Biochemist: The target is the UPF0178 protein KO164_2198 from Thalassospira, and the site poses a mixed chemical problem: greasy side chains lie among arginines and polar groups that give up their water reluctantly. A nanobody has to accommodate both.

The target sequence is: MSEQTQNTRPRLFVDADACPVKAECERVAERHRLEMIMVSNGGIRPSRNPLVQIVIVPPEPDAADDWIAENAVKNDVIVTNDIPLASRGLEIGARVLRPNGQEFTEANIGNALAGREIAAHMREVTGEQGRNAGFTQKDRSRFSNMLEVTIQAALRG

The starting nanobody is: QVQLVETGGGLVQPGGSLRLSCTASGFTVGSYAMNWVRQAPGKGLEWLSGIGRSDDGISYADSVKGRFTISRDNAKNTLYLQMNSLQPDDTAVYFCARGKNGGVIIVNFNYPYWGQGTQVTVSS

Predicted complex (target, then binder):
């Protein structure tokens, strides 16, 4: 049954200004000959890679996320830590992967939102910065492996 | 076919002014968000300014706010960029671009909603 959807190739969407794994995304997309769409508010060089499409948005809050949510379709892959974007992506049937390799699902996104609200509250009352979205070489390896798994699943439909 | 042609570039001394023009064919400039971007030697693309279709208004990057003014003449199907108080850091190739989805510019090898560009050089 999934064979009937294999002729719809997924695309890979990233916010180029926020994504720490752009190189990993490009390598996996190129291996599978998939289009990669890098959304940025500027300062990005044109890519020589014909699979990479660069989308320049105005420097307004959420402009990149809004564009991604409006243009991604079912079975596309979105790479983001942004929970509102992840929720919008899941609603349209896209697959959403964090740079650390964890996939957002309908089952786990409620917990992610609750955890984010708790961390934000703790920062307000204590002044502490939560551990940031920076990432390690271990995260890069996990991300690449999980992106490959996600792409294979998307290719099957 | 969609075409955009930029003109009005040239050599100017620091503190000088230039007005760039972008003449469109194959579409009506008033029906799309229109943008100016530039690329300095060895640098990435920098979005400068955009003007929306009808009710969106105008926006500028902080680097040019107060010095540059975007405008559009729908009767002549032409977009303009008035550039004042030019400095050497403004040296670049300037492109106009038709937006897709609300001022968005798409850049790839096979999808040029761009003009060919006009060189602006600011030097003494």
């Amino acid at each position: 049954m999934s064979e009937q959807t294999q002729n719809t190739r997924p695309r890979l969407f990233v916010d180029a200004d926020a994504c720490p794994v752009k190189a990993e995304c490009e390598r996996v997309a190129e291996r599978h000959r998939l289009e990669m769409i890098m959304v940025s508010n500027g300062g990005i060089r044109p890519s020589r890679n014909p699979l990479v499409q660069i989308v320049i948005v105005p420097p307004e809050p959420d402009a990149a996320d809004d564009w991604i949510a409006e243009n991604a379709v079912k079975n596309d892959v979105i790479v983001t830590n942004d929970i509102p974007l992840a929720s919008r992506g899941l609603e349209i049937g896209a697959r959403v992967l964090r740079p650390n390799g964890q996939e957002f699902t309908e089952a786990n996104i409620g917990n992610a939102l609750a955890g984010r609200e708790i961390a934000a509250h703790m920062r307000e009352v204590t002044g502490e910065q939560g551990r940031n979205a920076g990432f390690t070489q271990k995260d890069r390896s996990r991300f690449s492996n999980m992106l490959e798994v996600t792409i294979q699943a998307a290719l099957r439909g | 076919q969609v075409q955009l042609v930029e003109t009005g570039g040239g050599l100017v001394q620091p503190g000088g002014s230039l007005r760039l023009s972008c003449t469109a064919s194959g579409f009506t400039v008033g029906s799309y968000a229109m943008n100016w971007v530039r690329q300095a030697p060895g640098k990435g693309l920098e979005w400068l300014s955009g003007i929306g279709r009808s009710d969106d208004g105008i926006s500028y990057a902080d680097s040019v706010k107060g010095r540059f003014t975007i405008s559009r003449d729908n009767a002549k199907n032409t977009l303009y960029l008035q550039m004042n108080s030019l400095q050497p850091d403004d040296t670049a190739v300037y492109f106009c671009a038709r937006g897709k989805n609300g001022g968005v510019i798409i850049v790839n090898f096979n999808y040029p909603y761009w003009g060919q560009g006009t060189q602006v050089t600011v030097s003494s």

Structural biologist: Structures and binding changes alike are computed rather than measured, reflecting how each variant's predicted interface is rated. The starting nanobody has no reliable placement on the target. All substitutions are in the binder, numbered sequentially rather than by an antibody scheme, and CDR1 to CDR3 are its recognition loops.

Biochemist: How would you classify the effect on binding of valine 104 to leucine, asparagine 108 to arginine and phenylalanine 109 to aspartate, all in CDR3?

Structural biologist: Decreased, in the prediction. Two charges enter the loop and an aromatic ring leaves, but neither version docks convincingly, so contacts cannot explain the drop.

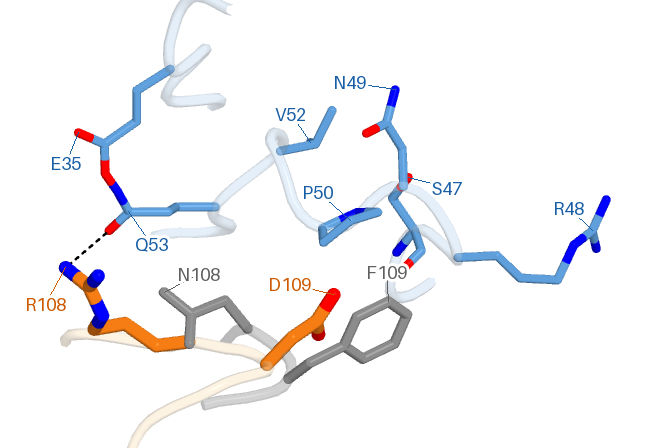
Asparagine 108 to arginine and phenylalanine 109 to aspartate near target Arg48 and Gln53, with old side chains gray, new ones orange and target residues blue. Here and below, any dashes link polar atoms that lie close in one sampled model; the text counts only contacts that most of the models share.

Biochemist: Is asparagine 101 to tyrosine with isoleucine 105 to arginine better, worse or a tie?

Structural biologist: Worse than the start, as modelled. CDR3 gains a ring and trades a branched hydrocarbon for a positive charge. The placement stays uncertain, and I cannot separate the two effects.

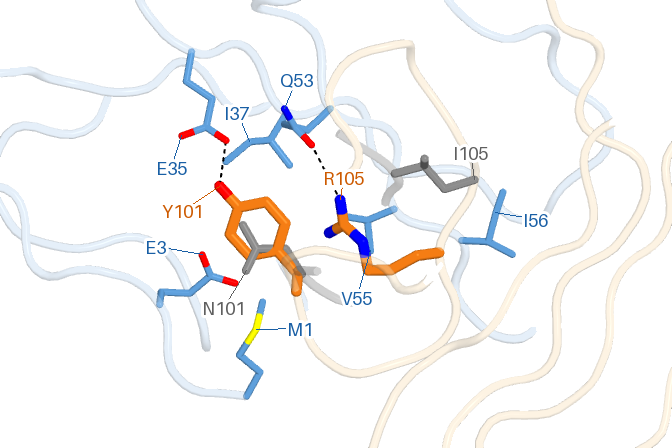
Asparagine 101 to tyrosine and isoleucine 105 to arginine near target Val55 and Ile56, the old binder laid onto the new pose.

Biochemist: Do valine 104 to leucine, valine 107 to histidine and phenylalanine 109 to leucine disrupt association?

Structural biologist: Yes, predicted association suffers. The leucines keep their CDR3 positions hydrophobic while histidine adds polarity, but there is no dependable interface to interpret.

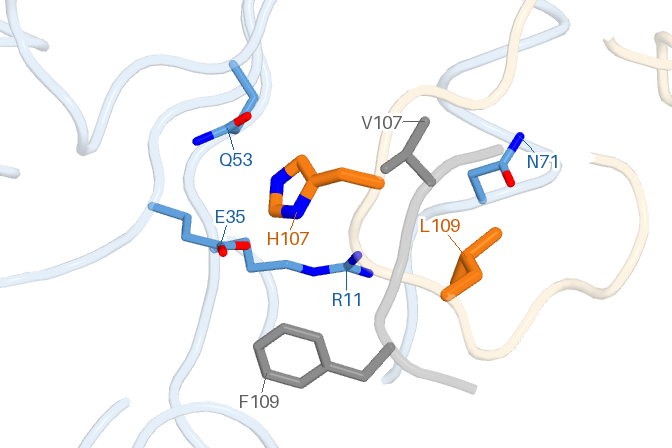
Valine 107 to histidine and phenylalanine 109 to leucine near target Glu35 and Gln53, the old binder laid onto the new pose.

Biochemist: Would isoleucine 106 to phenylalanine, asparagine 108 to aspartate and phenylalanine 109 to arginine be a gain or a loss?

Structural biologist: A predicted loss. This puts a bulky ring and adjacent opposite charges into CDR3, with no settled pose to show what they meet.

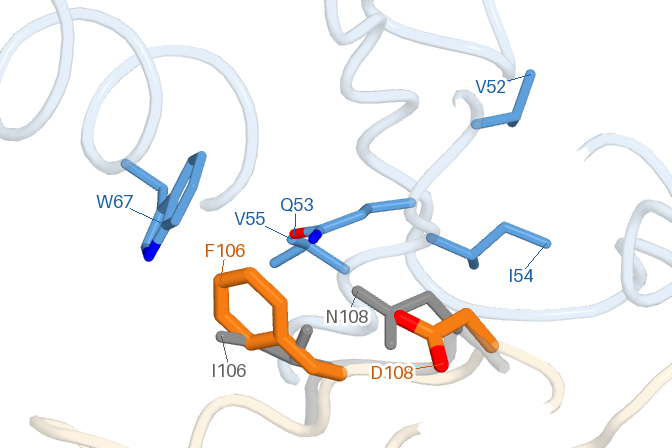
Isoleucine 106 to phenylalanine and asparagine 108 to aspartate near target Gln53, Val55 and Trp67.

Biochemist: Should asparagine 101 to tyrosine, valine 104 to alanine and isoleucine 106 to methionine count as a gain-of-binding design?

Structural biologist: No, it is expected to lose binding. CDR3 gives up two beta-branched residues, a kind that favors an extended backbone, though without a trustworthy pose that explanation is a guess.

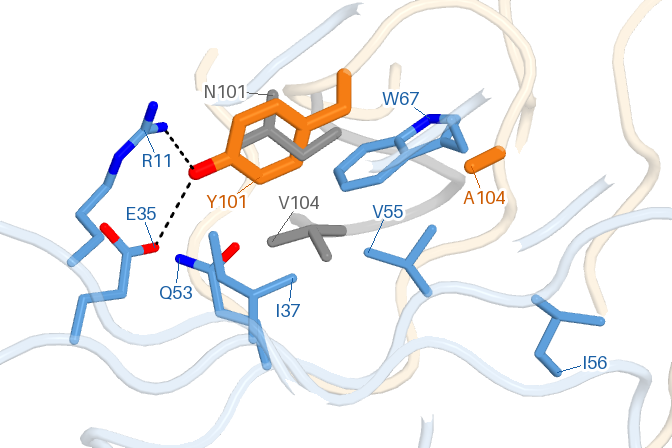
Asparagine 101 to tyrosine and valine 104 to alanine near target Val55 and Trp67, the old binder laid onto the new pose.

Biochemist: Is binding increased, decreased or unchanged by valine 107 to leucine with phenylalanine 109 to aspartate?

Structural biologist: Decreased, by the computation, and the docking remains unresolved. Every design so far that replaces Phe109 in CDR3 fares worse, but none changes it alone.

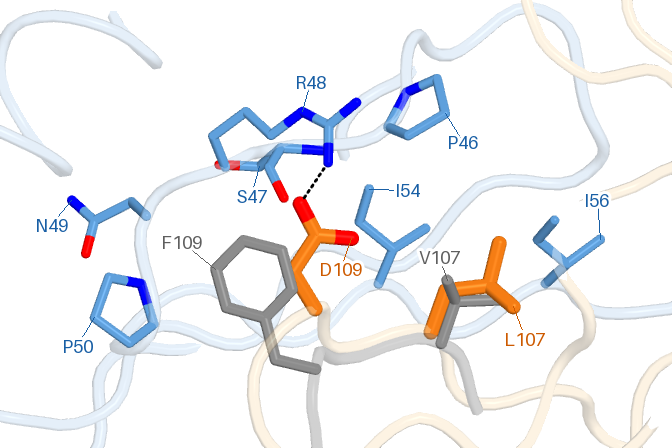
Valine 107 to leucine and phenylalanine 109 to aspartate near target Pro46, Arg48 and Ile54.

Biochemist: How would you tag valine 107 to arginine alone: better, worse or tie?

Structural biologist: Worse, in the prediction. Here the cost belongs to one substitution, suggesting that this CDR3 position prefers a compact hydrophobic side chain to a long charged one. No reliable contacts confirm that.

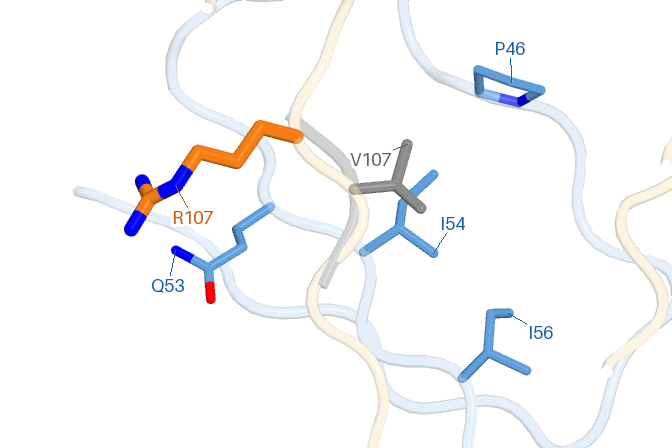
Valine 107 to arginine near target Pro46, Ile54 and Ile56.

Biochemist: Does valine 104 to methionine with isoleucine 106 to phenylalanine disrupt association?

Structural biologist: Yes, modelled association weakens, again without a credible pose. Extra hydrophobic bulk at these CDR3 positions seems insufficient, and the start remains the running best.

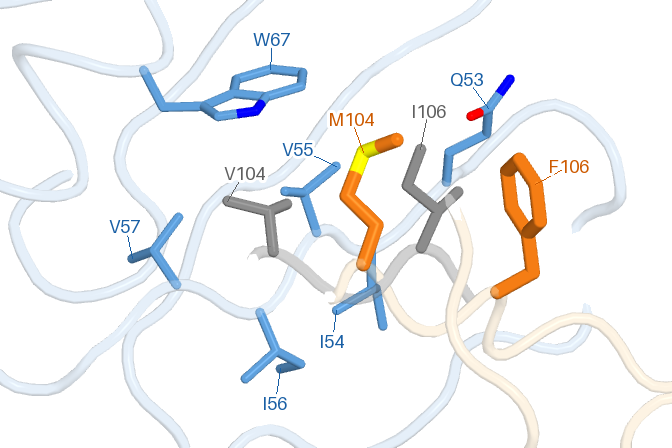
Valine 104 to methionine and isoleucine 106 to phenylalanine near target Val55, Val57 and Trp67.

Biochemist: Would serine 31 to aspartate, glycine 57 to leucine and glycine 103 to proline be a gain or a loss?

Structural biologist: A large predicted gain, and all three carry forward in the new running best. The binder now takes a defined position. Its Leu57, in CDR2, rests against target Val57 and Pro58, while Pro103, in CDR3, grazes that same proline. Asp31, in CDR1, makes no consistent contact.

Leucine plausibly supplies hydrophobic surface that glycine lacks, and replacing two flexible glycines may lower the cost of ordering the loops. Since the substitutions arrive together, none earns the credit alone.

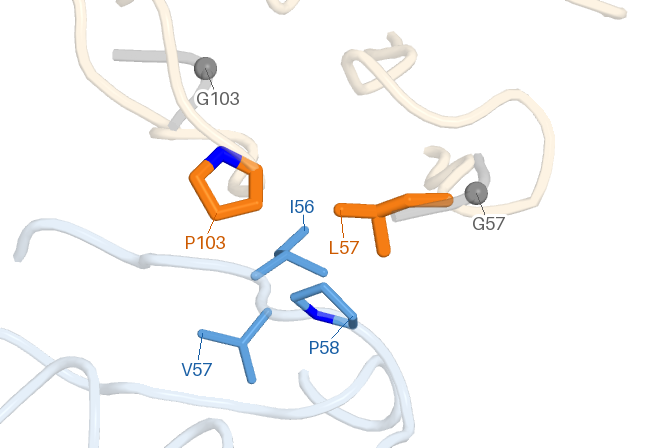
Glycine 57 to leucine and glycine 103 to proline near target Val57 and Pro58, the old binder laid onto the new pose.

Biochemist: On that background, is valine 104 to tryptophan a gain-of-binding substitution?

Structural biologist: No, it loses predicted binding, so valine stays. This CDR3 valine lies against target Val55 and Val57. Tryptophan keeps both partners and also reaches target Trp67, so the contacts alone do not explain the loss. Perhaps the large ring fits only at some cost to the loop's shape.

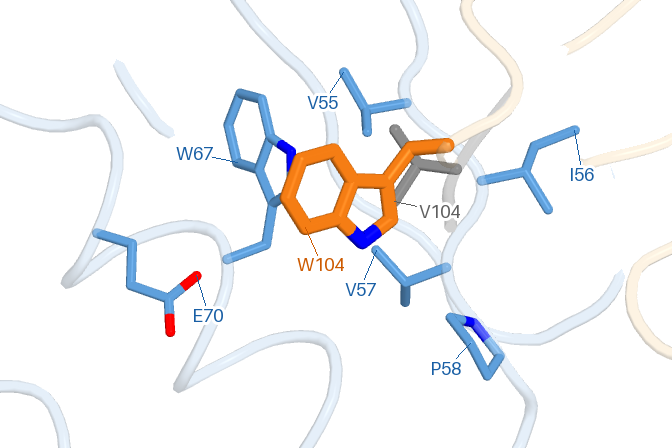
Valine 104 to tryptophan near target Val55, Val57 and Trp67.

Biochemist: How would you classify the effect of glycine 52 to alanine with valine 107 to isoleucine?

Structural biologist: Computed binding is increased, and both join the running best. Position 52, in CDR2, has no stable target contact before or after. In CDR3, Val107 nestles against target Pro46, Ile54 and Ile56, with a backbone-to-backbone hydrogen bond to Ile54. Ile107 keeps that bond but here packs only against Ile54. Meanwhile, binder Asn108 gains contact with target Gln53, and binder Ile105 loses its packing against target Ile56.

Each substitution adds just one carbon. The pair may subtly reseat the loops, but these mixed changes give no clear cause.

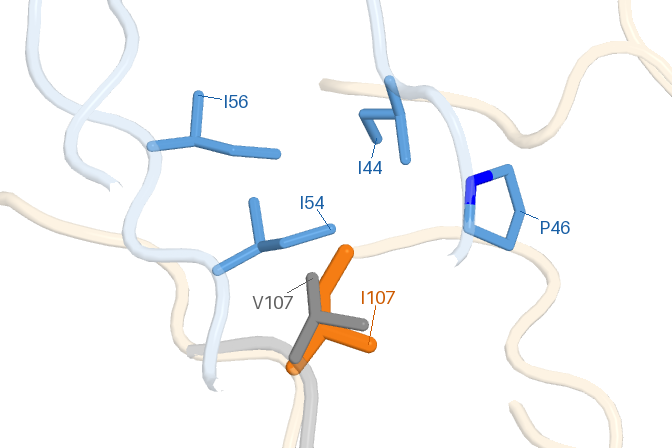
Valine 107 to isoleucine near target Pro46, Ile54 and Ile56.

Biochemist: Better, worse or tie for proline 103 to glycine, valine 104 to tryptophan and isoleucine 107 to valine?

Structural biologist: Far worse, as predicted. In the running best, Pro103 brushes target Pro58, Val104 meets target Val55, Ile56, Val57 and Trp67, and Ile107 holds target Ile54. The variant no longer docks reliably. A looser CDR3 carrying a tryptophan already unfavorable on its own could account for that, though I cannot apportion the damage.

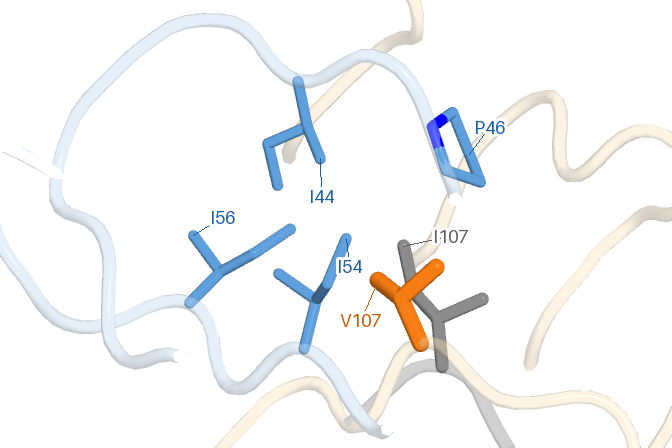
Isoleucine 107 to valine near target Pro46, Ile54 and Ile56.

Biochemist: Does aspartate 55 to glycine, in CDR2, with phenylalanine 109 to leucine, in CDR3, disrupt association?

Structural biologist: Yes, association is predicted to weaken, so neither is kept. Neither position steadily touches the target in either version. Elsewhere, binder Ile105 regains its packing against target Ile56, while binder Asn108 loses target Gln53. I infer an indirect effect through loop shape.

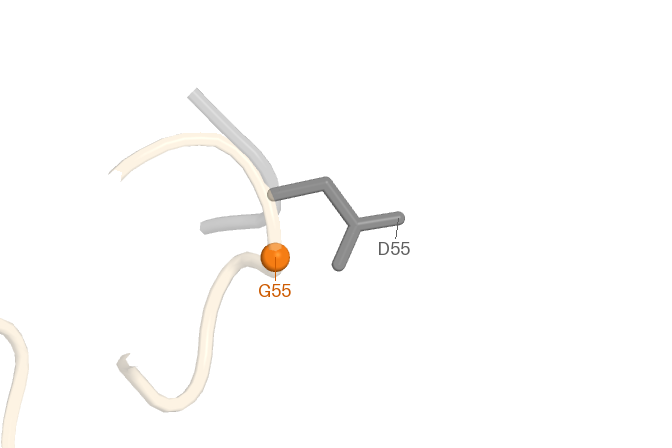
Aspartate 55 to glycine, with no target residue close enough to draw.

Biochemist: Would lysine 100 to proline be a gain or a loss?

Structural biologist: A gain in modelled binding, making this the running best. The CDR3 lysine only skims target Asn71, and proline has no lasting target contact, so new packing by this residue is an unlikely reason. Proline restricts backbone rotation and may hold the following stretch in a shape suited to the target. Removing the positive charge could also matter.

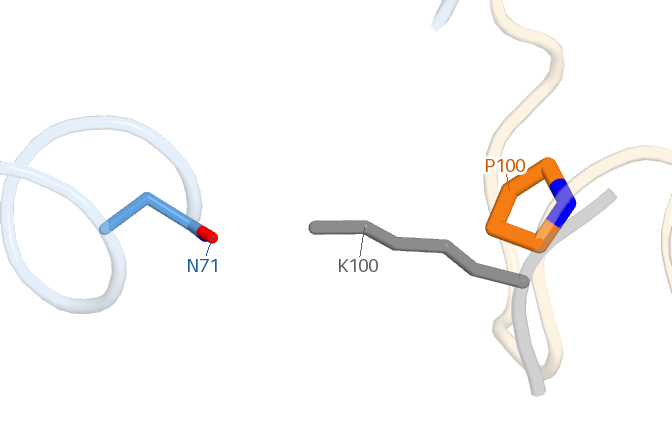
Lysine 100 to proline near target Asn71.

Biochemist: Should asparagine 101 to proline with asparagine 108 to threonine be considered a gain-of-binding design?

Structural biologist: No, predicted binding is about neutral, and the running best stands. Position 101 in CDR3 has no steady partner either way. Asn108 hydrogen-bonds to target Gln53, whereas threonine only just reaches it. Either that bond contributes little or the proline offsets its loss.

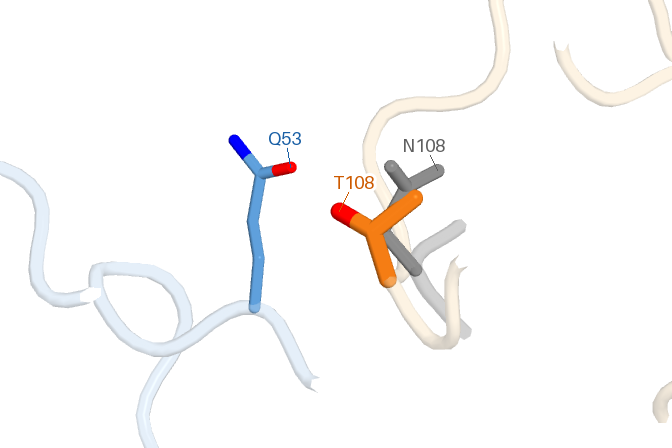
Asparagine 108 to threonine near target Gln53.

Biochemist: Is binding increased, decreased or unchanged with leucine 57 to methionine, isoleucine 107 to asparagine and asparagine 108 to tyrosine?

Structural biologist: Greatly decreased, in the prediction, so none is kept. Beforehand, binder Leu57 covers target Ile56, Val57 and Pro58. Ile107 now sits against target Pro46, Ile54 and Ile56, retaining its backbone bond, and Asn108 bonds to target Gln53. Afterwards, no dependable pose remains. A polar amide at 107 would plausibly shed water without finding a partner among those hydrocarbon side chains, but the flexible methionine and bulky tyrosine may contribute too.

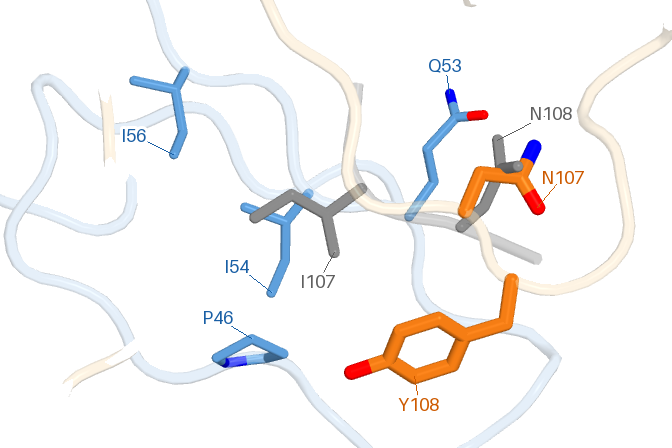
Isoleucine 107 to asparagine and asparagine 108 to tyrosine near target Pro46, Gln53 and Ile54, the variant laid onto the earlier pose.

Biochemist: How would you tag valine 29 to phenylalanine, in CDR1, with aspartate 55 to glycine, in CDR2?

Structural biologist: Roughly a tie, as computed, leaving the running best unchanged. Neither position engages the target consistently, before or after. Glycine 55 being tolerated here hints that replacing Phe109 drives the loss in its earlier pairing, although neither design isolates it.

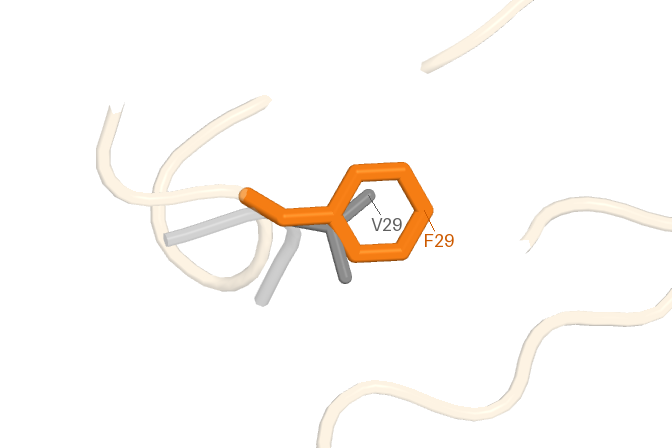
Valine 29 to phenylalanine, with no target residue close enough to draw.

Biochemist: Which design is best overall?

Structural biologist: The one combining serine 31 to aspartate, glycine 52 to alanine, glycine 57 to leucine, lysine 100 to proline, glycine 103 to proline and valine 107 to isoleucine. It is predicted to bind far better than the start, with moderate confidence in its interface.

Its sequence is: QVQLVETGGGLVQPGGSLRLSCTASGFTVGDYAMNWVRQAPGKGLEWLSGIARSDDLISYADSVKGRFTISRDNAKNTLYLQMNSLQPDDTAVYFCARGPNGPVIIINFNYPYWGQGTQVTVSS

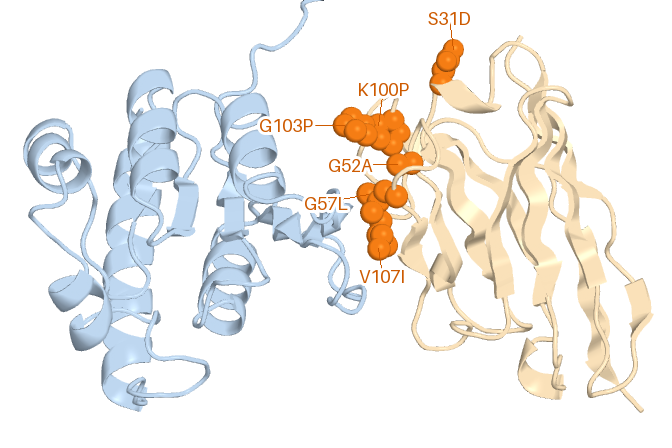
The whole final complex, with the target pale blue, the binder pale orange and side chains differing from the start as orange spheres.

Biochemist: So what does this target want from a binder?

Structural biologist: The predictions favor a CDR3 that pairs with the target's strand, with backbone hydrogen bonds from binder Ile105 to target Ile56 and from binder Ile107 to target Ile54. Around those bonds they favor moderately sized, branched hydrophobic side chains: Val104 against target Val55 and Val57, Ile107 against target Pro46, Ile54 and Ile56, and CDR2's Leu57 over target Ile56 through Pro58.

Target Gln53 receives packing from binder Ile106 and a possibly dispensable hydrogen bond from Asn108. The binder's framework Asp62 forms a salt bridge with target Arg45, though no substitution tests its worth. Prolines at binder positions 100 and 103 appear to support the loop with little direct contact, and only the former is tested alone.

The predictions argue against tryptophan at 104 and arginine at 107 and, less certainly, against other polar residues at 107 or replacing Phe109. They favor a well-shaped loop with snug aliphatic packing over added bulk.